How can a small protein grip a surface that mixes an exposed strand edge, nonpolar side chains and charged arginines? Backbone groups need hydrogen-bond partners, nonpolar groups need cover, and charges need water or a counter-charge. The target posing this problem is a prephenate dehydratase from Actinomycetes. Every structure and binding verdict here comes from computation, with no experimental measurement behind it.

Target sequence: MPTTARGWKVATLGPAGTSSELAAKHLIARLPGDSVEQTPALFHSYESASRAVLQGSADLLVVANAYANVSEFYMNTELSLVGAYHYRTPLYGIAVVPGSTPSGPVRIASHPAPVPLIEQLLPKGMSVKETVLTDSTSAAALAARAGRVEAALTTAPSAERYGLTFISETRPIDMLWSVFRLTRAVEPVAA

Starting 64-residue minibinder: SLSDLMIIQIGDLIVVVERLPGNRIRVHMSDDGGRTETVEFPVSDDETDEEIIRRILKAIEDFR

A model of the two together, with the target as the first chain:
Amino acid sequence: MPTTARGWKVATLGPAGTSSELAAKHLIARLPGDSVEQTPALFHSYESASRAVLQGSADLLVVANAYANVSEFYMNTELSLVGAYHYRTPLYGIAVVPGSTPSGPVRIASHPAPVPLIEQLLPKGMSVKETVLTDSTSAAALAARAGRVEAALTTAPSAERYGLTFISETRPIDMLWSVFRLTRAVEPVAA
Amino acid sequence: SLSDLMIIQIGDLIVVVERLPGNRIRVHMSDDGGRTETVEFPVSDDETDEEIIRRILKAIEDFR
């Protein structure tokens, strides 16, 4: 007879609209538990999300395996890898404020991880003056909305959130997502 | 030995295996269509990890 399942609090990179949030929601929907309002706790970095787990304010950390510093979580002895799953990200593309027609090289905001997509997706006739790194794909979209850059490499949910339109083809990223938990104390070996 | 939490993807299934207090195993299975099932069973002190894994795999097979 099953007992009542605990609720698992999942921490990951935010804000809302990021691939990490959607990947975490995917996991949450498949975790045991009966909370109807299980949403991930969102942080400005994977590192701050990991600190929530280390401090006990969250149970699980979800990290994209393409994150440049993912090895720091594997190597932290206070964290244990407890799972991994494939979750295809939302569509990525290069987005601009509607009606924008850049007439020369553009600055493109992007989270560091999908930067290689810029070259793959760049429309013919567009060139890149500068890649401006941001803490999330949502922050990249905001930078374009705010006029700090001409374009963003961002996701469809973030582009919709900030009223941007894609000027490139779009594609998903097949991503492996790692799940970490606070390491349990090692029990003494019986004599 | 089995950790107290494992999250495993097998095809379209995400399977969550927990070791619970009282020497019990919980297996929660979810597919992409939203179907879920939870199976929970006690384990004895003398069951090996291989025997426990076989019971988990049986639950997964029955779910499919």

Each step makes replacements in the binder and is compared with the current lead, initially the starting design.

What happens with D4->A, L5->R, E18->F and S30->Q? D4 forms salt bridges with target R181 and R184, and L5 nestles among target W8, V82 and R181. E18 touches target W8, and S30 target R30. The variant underperforms badly in silico, with no reliable placement on the target. Removing an acid and adding a positive charge near target arginines may be responsible.

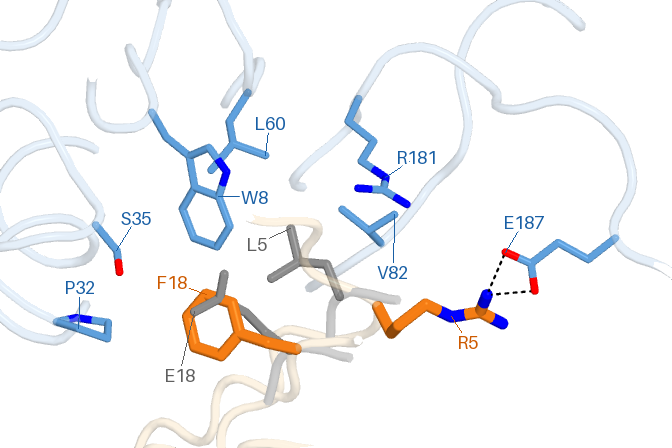
L5->R and E18->F near target W8, V82 and R181, with old side chains gray, new ones orange and target residues blue. Throughout, dashed lines are the polar contacts of just the one model drawn; the description keeps to bonds found in a majority of the models.

How do E18->Q and S30->A fare, where the old residues rest against target W8 and R30 respectively? The pair is predicted to stabilize the complex and becomes the current lead. Both contacts persist, and binder H28 gains one with target L31. Shedding a charge and a hydroxyl may make these positions easier to shield from water.

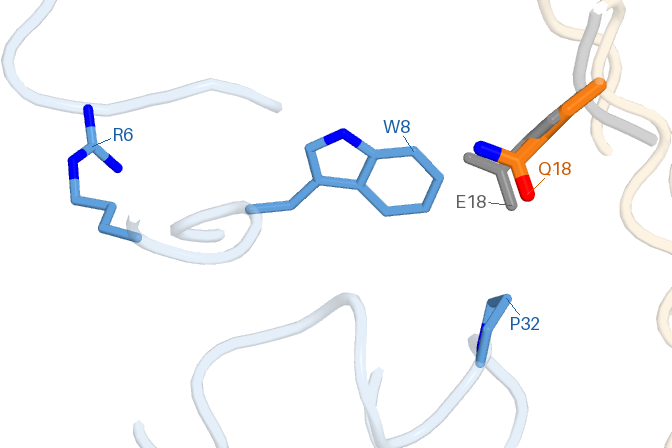
E18->Q beside target R6, W8 and P32.

What about Q9->T with A30->T? Q9 lies against target Y85 and hydrogen-bonds to the backbone of target H86, while A30 meets target R30. Predicted binding is far weaker, and no dependable arrangement emerges. Threonine may be too short for glutamine's hydrogen bond, or too bulky in alanine's place.

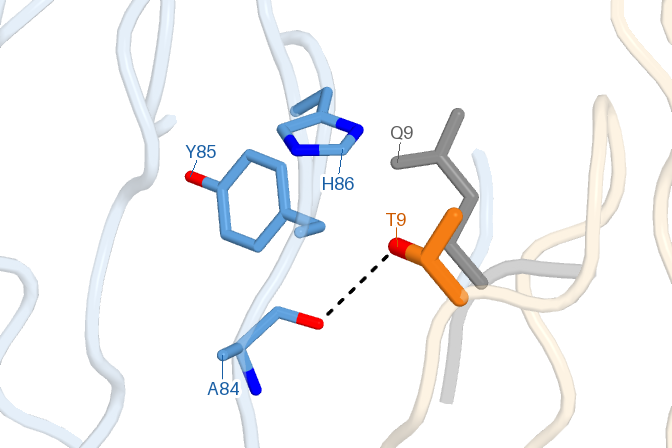
Q9->T near target A84, Y85 and H86.

What follows from Q18->H, R26->I, H28->N and D31->N? Q18 contacts target W8, and H28 covers target L31 and P32. R26 only grazes target S35, as D31 does target R30. This set is predicted to destabilize the complex severely, leaving its geometry uncertain. Losing histidine's flat ring over nonpolar residues is one possible cause.

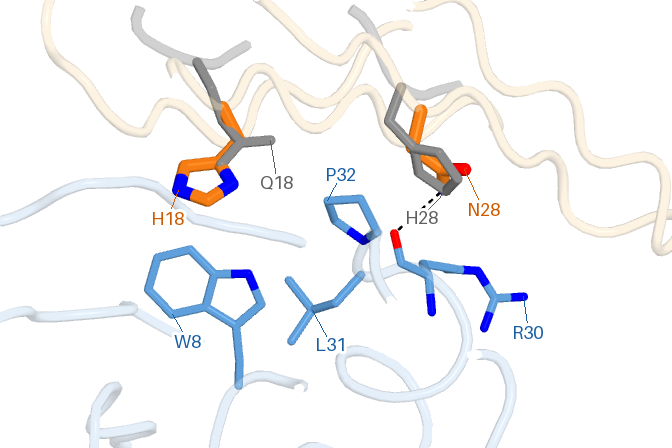
H28->N and Q18->H near target W8, L31 and P32.

How does the design respond to Q9->L and R26->E? Q9 engages target Y85 and H86, and R26 brushes target S35. It underperforms by a wide margin in silico and finds no convincing fit. Leucine's side chain cannot hydrogen-bond, and glutamate might be repelled by target D34.

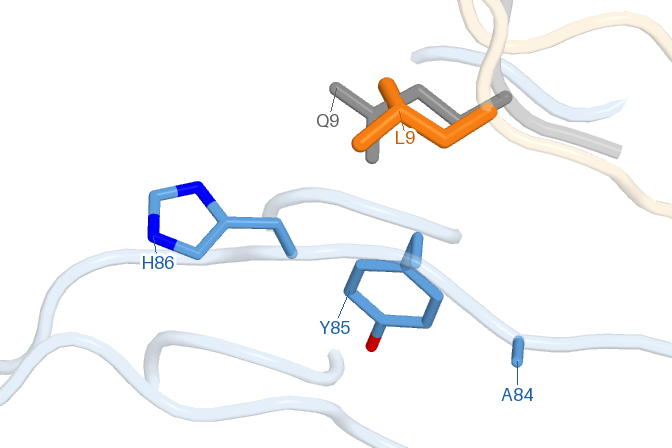
Q9->L near target A84, Y85 and H86.

What do V16->T, R19->K, L20->R and A59->I bring? V16, on the second strand, touches target P32, while the others have no consistent target contact. The variant is predicted to bind more tightly, and all four replacements enter the current lead. T16 keeps the proline contact. Binder I7 now reaches target L31, I14 reaches target L27, and R26 pairs with target D34. The binder may have settled slightly differently, though no single replacement can be credited.

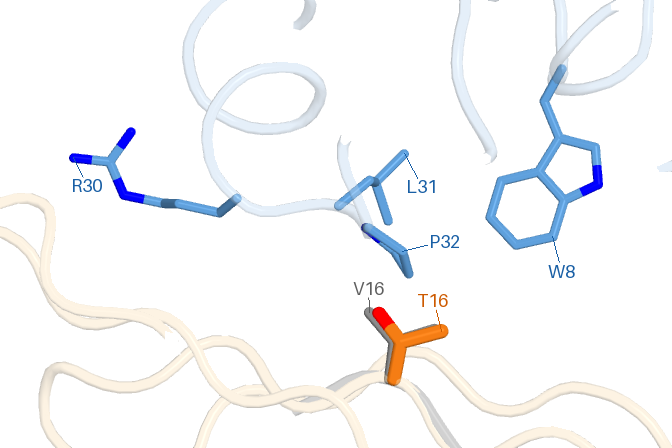
V16->T near target W8, L31 and P32.

What is the effect of I7->T, Q9->R, I14->Y and R26->K? I7 touches target L31 and pairs backbone to backbone with target V82 and A84. Q9 engages target Y85 and H86, I14 contacts target L27, R30 and Y85, and R26 bonds with target D34 and S35. The computed result is much weaker binding, without a trustworthy structure. Polar groups at 7 and 14 may suit their largely nonpolar surroundings poorly.

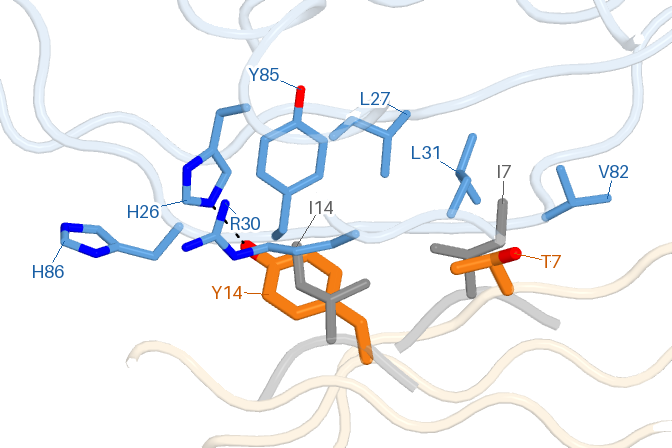
I7->T and I14->Y near target L27, L31, V82 and Y85.

Where do Q9->H, Q18->Y, A30->D and D32->Y take the design? Q9 meets target Y85 and H86, and Q18 target W8. A30 touches target R30, with which D32 forms a salt bridge. The combination underperforms heavily in silico, and its position is unresolved. The new rings may crowd the interface, and the existing salt bridge loses its acid.

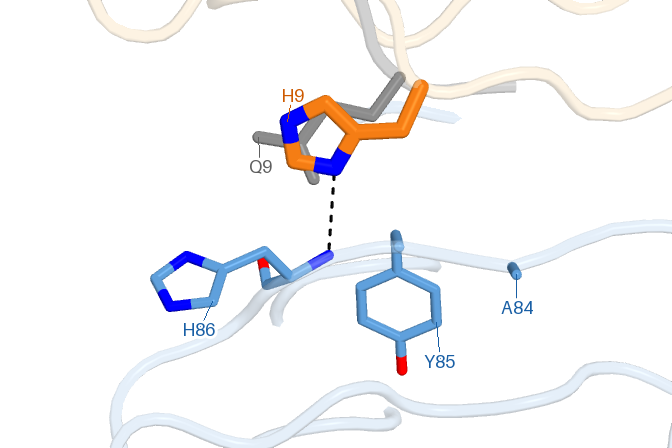
Q9->H near target A84, Y85 and H86.

What comes of D31->N and G33->D? D31 just skims target R30, and loop residue G33 has no lasting target contact. Predicted binding is essentially unchanged, so the current lead stays. N31 remains marginal and D33 stays clear of the target, which probably explains why moving the charge matters little.

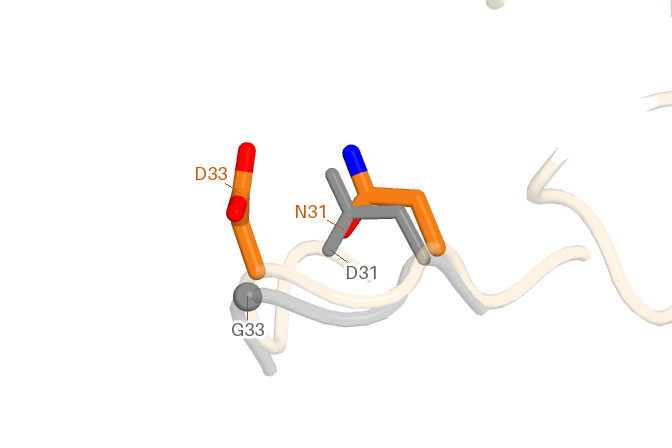
D31->N and G33->D, with no target residue close enough to be drawn.

How are I7->V and R26->K received? I7 touches target L31 and pairs with target V82 and A84, while R26 bonds with target D34 and S35. These chemically modest replacements are predicted to destabilize the complex greatly. V7 retains its contacts, and K26 keeps the salt bridge but loses the hydrogen bond to target S35. Valine may also fill less space, but the contacts hardly explain so large a drop.

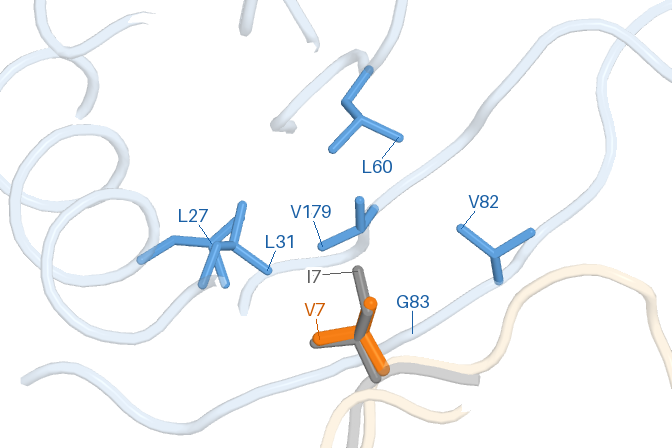
I7->V near target L27, L31, V82 and V179.

What results from L5->E, Q9->A, Q18->M and D32->A? L5 sits among target W8, V82 and R181, and Q9 meets target Y85 and H86. Q18 touches target W8, and D32 pairs with target R30. The variant is predicted to bind far more weakly, with no credible docking. A charge replaces a nonpolar contact while the alanines remove polar links, and any of these could contribute.

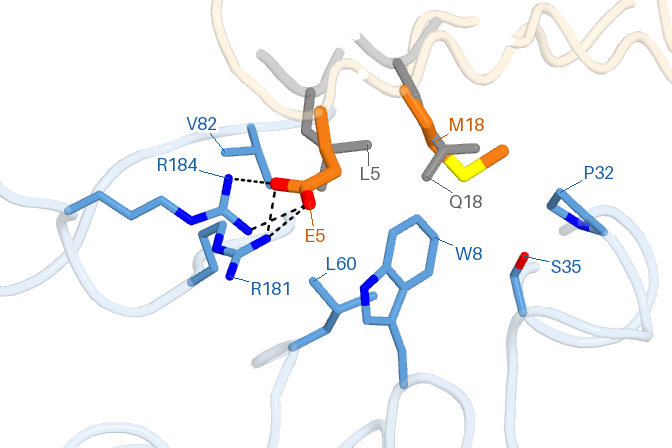
L5->E and Q18->M near target W8, V82 and R181.

How does the model treat I7->S, Q9->M, R26->K and D31->N? I7 contacts target L31, V82 and A84, and Q9 target Y85 and H86. R26 holds target D34 and S35, while D31 grazes target R30. In silico the set underperforms sharply and cannot be placed reliably. Serine gives up nonpolar bulk and favors strands less than isoleucine, which might loosen the backbone pairing.

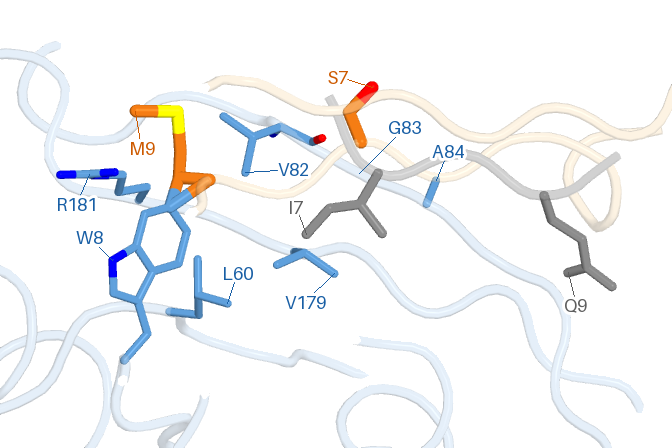
I7->S and Q9->M near target V82, G83 and A84.

What about D4->I, L5->F, Q9->L and D31->N? D4 pairs with target R181 and R184, and L5 contacts target W8, V82 and R181. Q9 meets target Y85 and H86, and D31 brushes target R30. A large destabilization of the complex is predicted, with no clear binding mode. Added nonpolar surface apparently cannot make up for lost salt bridges and hydrogen bonding, although phenylalanine may simply fit badly.

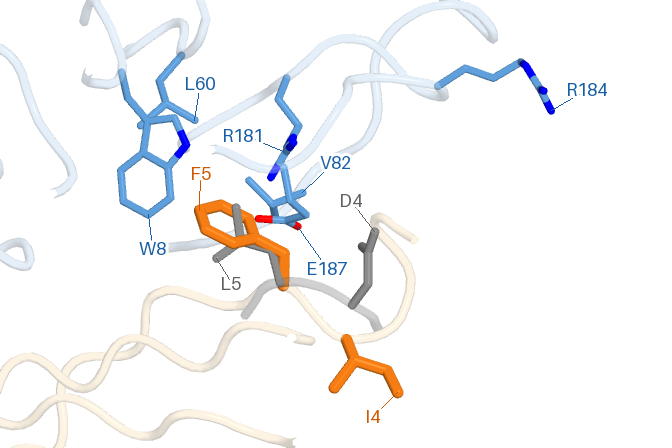
L5->F and D4->I near target W8, V82, R181 and R184.

What changes with T16->I and A30->D, where the old residues touch target P32 and R30 respectively? The pair underperforms markedly in silico. D30 does gain a salt bridge and a backbone hydrogen bond with target R30, and I16 shifts to target L31. However, binder I7 trades target L31 for L27 and loses its backbone bond to target A84, while I14 leaves target L27. The disturbed strand pairing may outweigh the new charge pair.

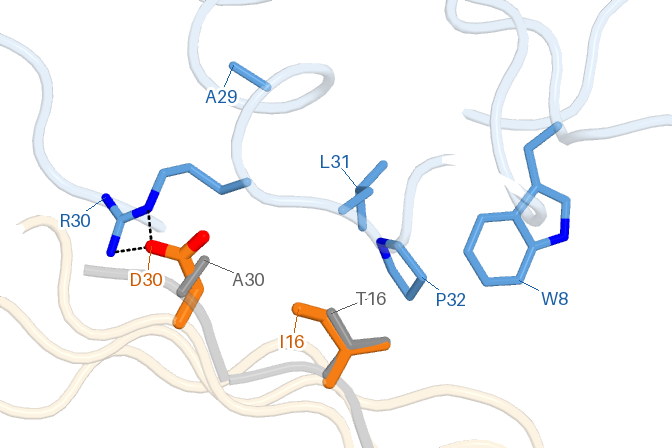
T16->I and A30->D near target R30, L31 and P32.

How do D4->Q, T16->V, R26->L and D32->W fare? D4 pairs with target R181 and R184, R26 with target D34 and S35, and D32 with target R30, while T16 touches target P32. Much weaker binding is predicted. Q4 merely grazes target V186, and L26 target P32. V16 contacts target W8 and P32, while W32 meets target H26 and makes a backbone hydrogen bond with target R30. Binder I7 and I14 lose target L31 and L27 respectively. The new contacts probably cannot repay these losses and the vanished salt bridges.

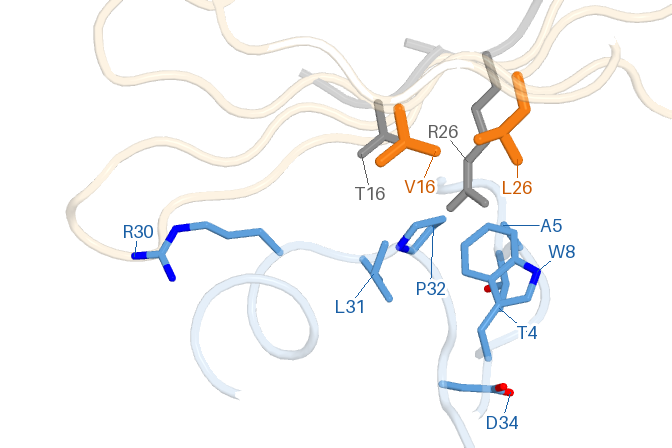
T16->V and R26->L near target W8, P32 and D34.

What happens with I7->K and Q9->H? I7 touches target L31 and pairs with target V82 and A84, and Q9 engages target Y85 and H86. The variant underperforms greatly in silico, with no dependable structure. Lysine would bring charge into nonpolar surroundings, and histidine may not reproduce glutamine's hydrogen bond.

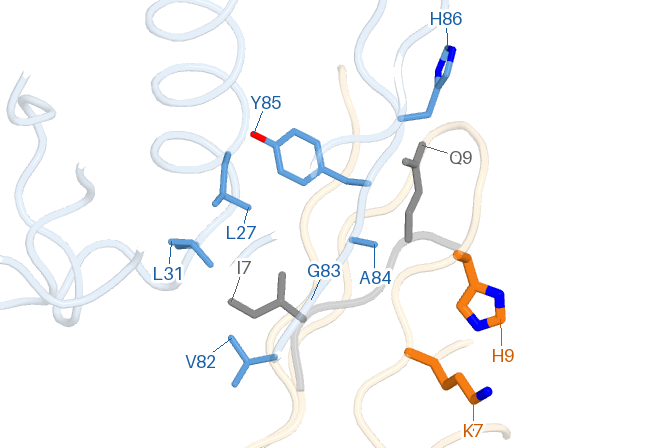
I7->K and Q9->H, laid onto the earlier design's pose, near target L31, V82, Y85 and H86.

The best design overall carries E18->Q, S30->A, V16->T, R19->K, L20->R and A59->I. It has a confidently modelled interface and is predicted to bind far more tightly than the start.

Final sequence: SLSDLMIIQIGDLIVTVQKRPGNRIRVHMADDGGRTETVEFPVSDDETDEEIIRRILKIIEDFR

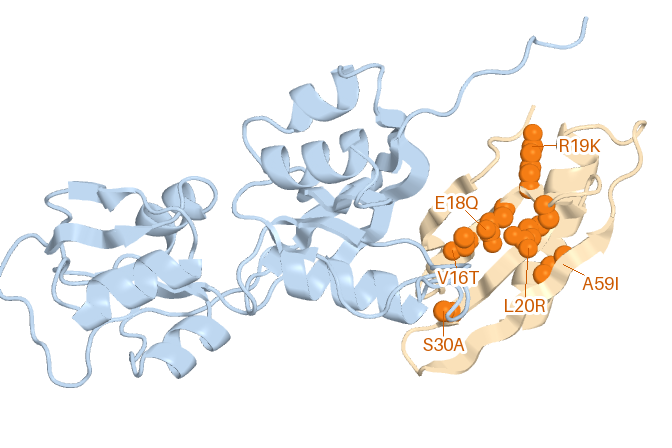
The whole final complex, with the target pale blue, the binder pale orange and side chains that differ from the start as orange spheres.

The predictions favor a binder strand that pairs with the backbone of target V82 and A84, flanked by well-fitted nonpolar side chains. L5 sits by target W8 and V82, I7 by target L31, and I14 by target L27 and Y85. Binder Q9 supplies an amide for the backbone of target H86, and H28 a ring over target L31 and P32. Around this center they favor complementary charges, with D4 facing target R181 and R184, R26 facing target D34, and D32 facing target R30. Neutral side chains complete the fit: small T16 by target P32, Q18 by target W8, and compact A30 by target R30.

The predictions argue against charge at binder positions 5 and 7, shrinking I7, replacing Q9, enlarging A30 or giving up the salt bridges. Because replacements always come in groups, these preferences are inferred from combinations and remain unproven for any single position.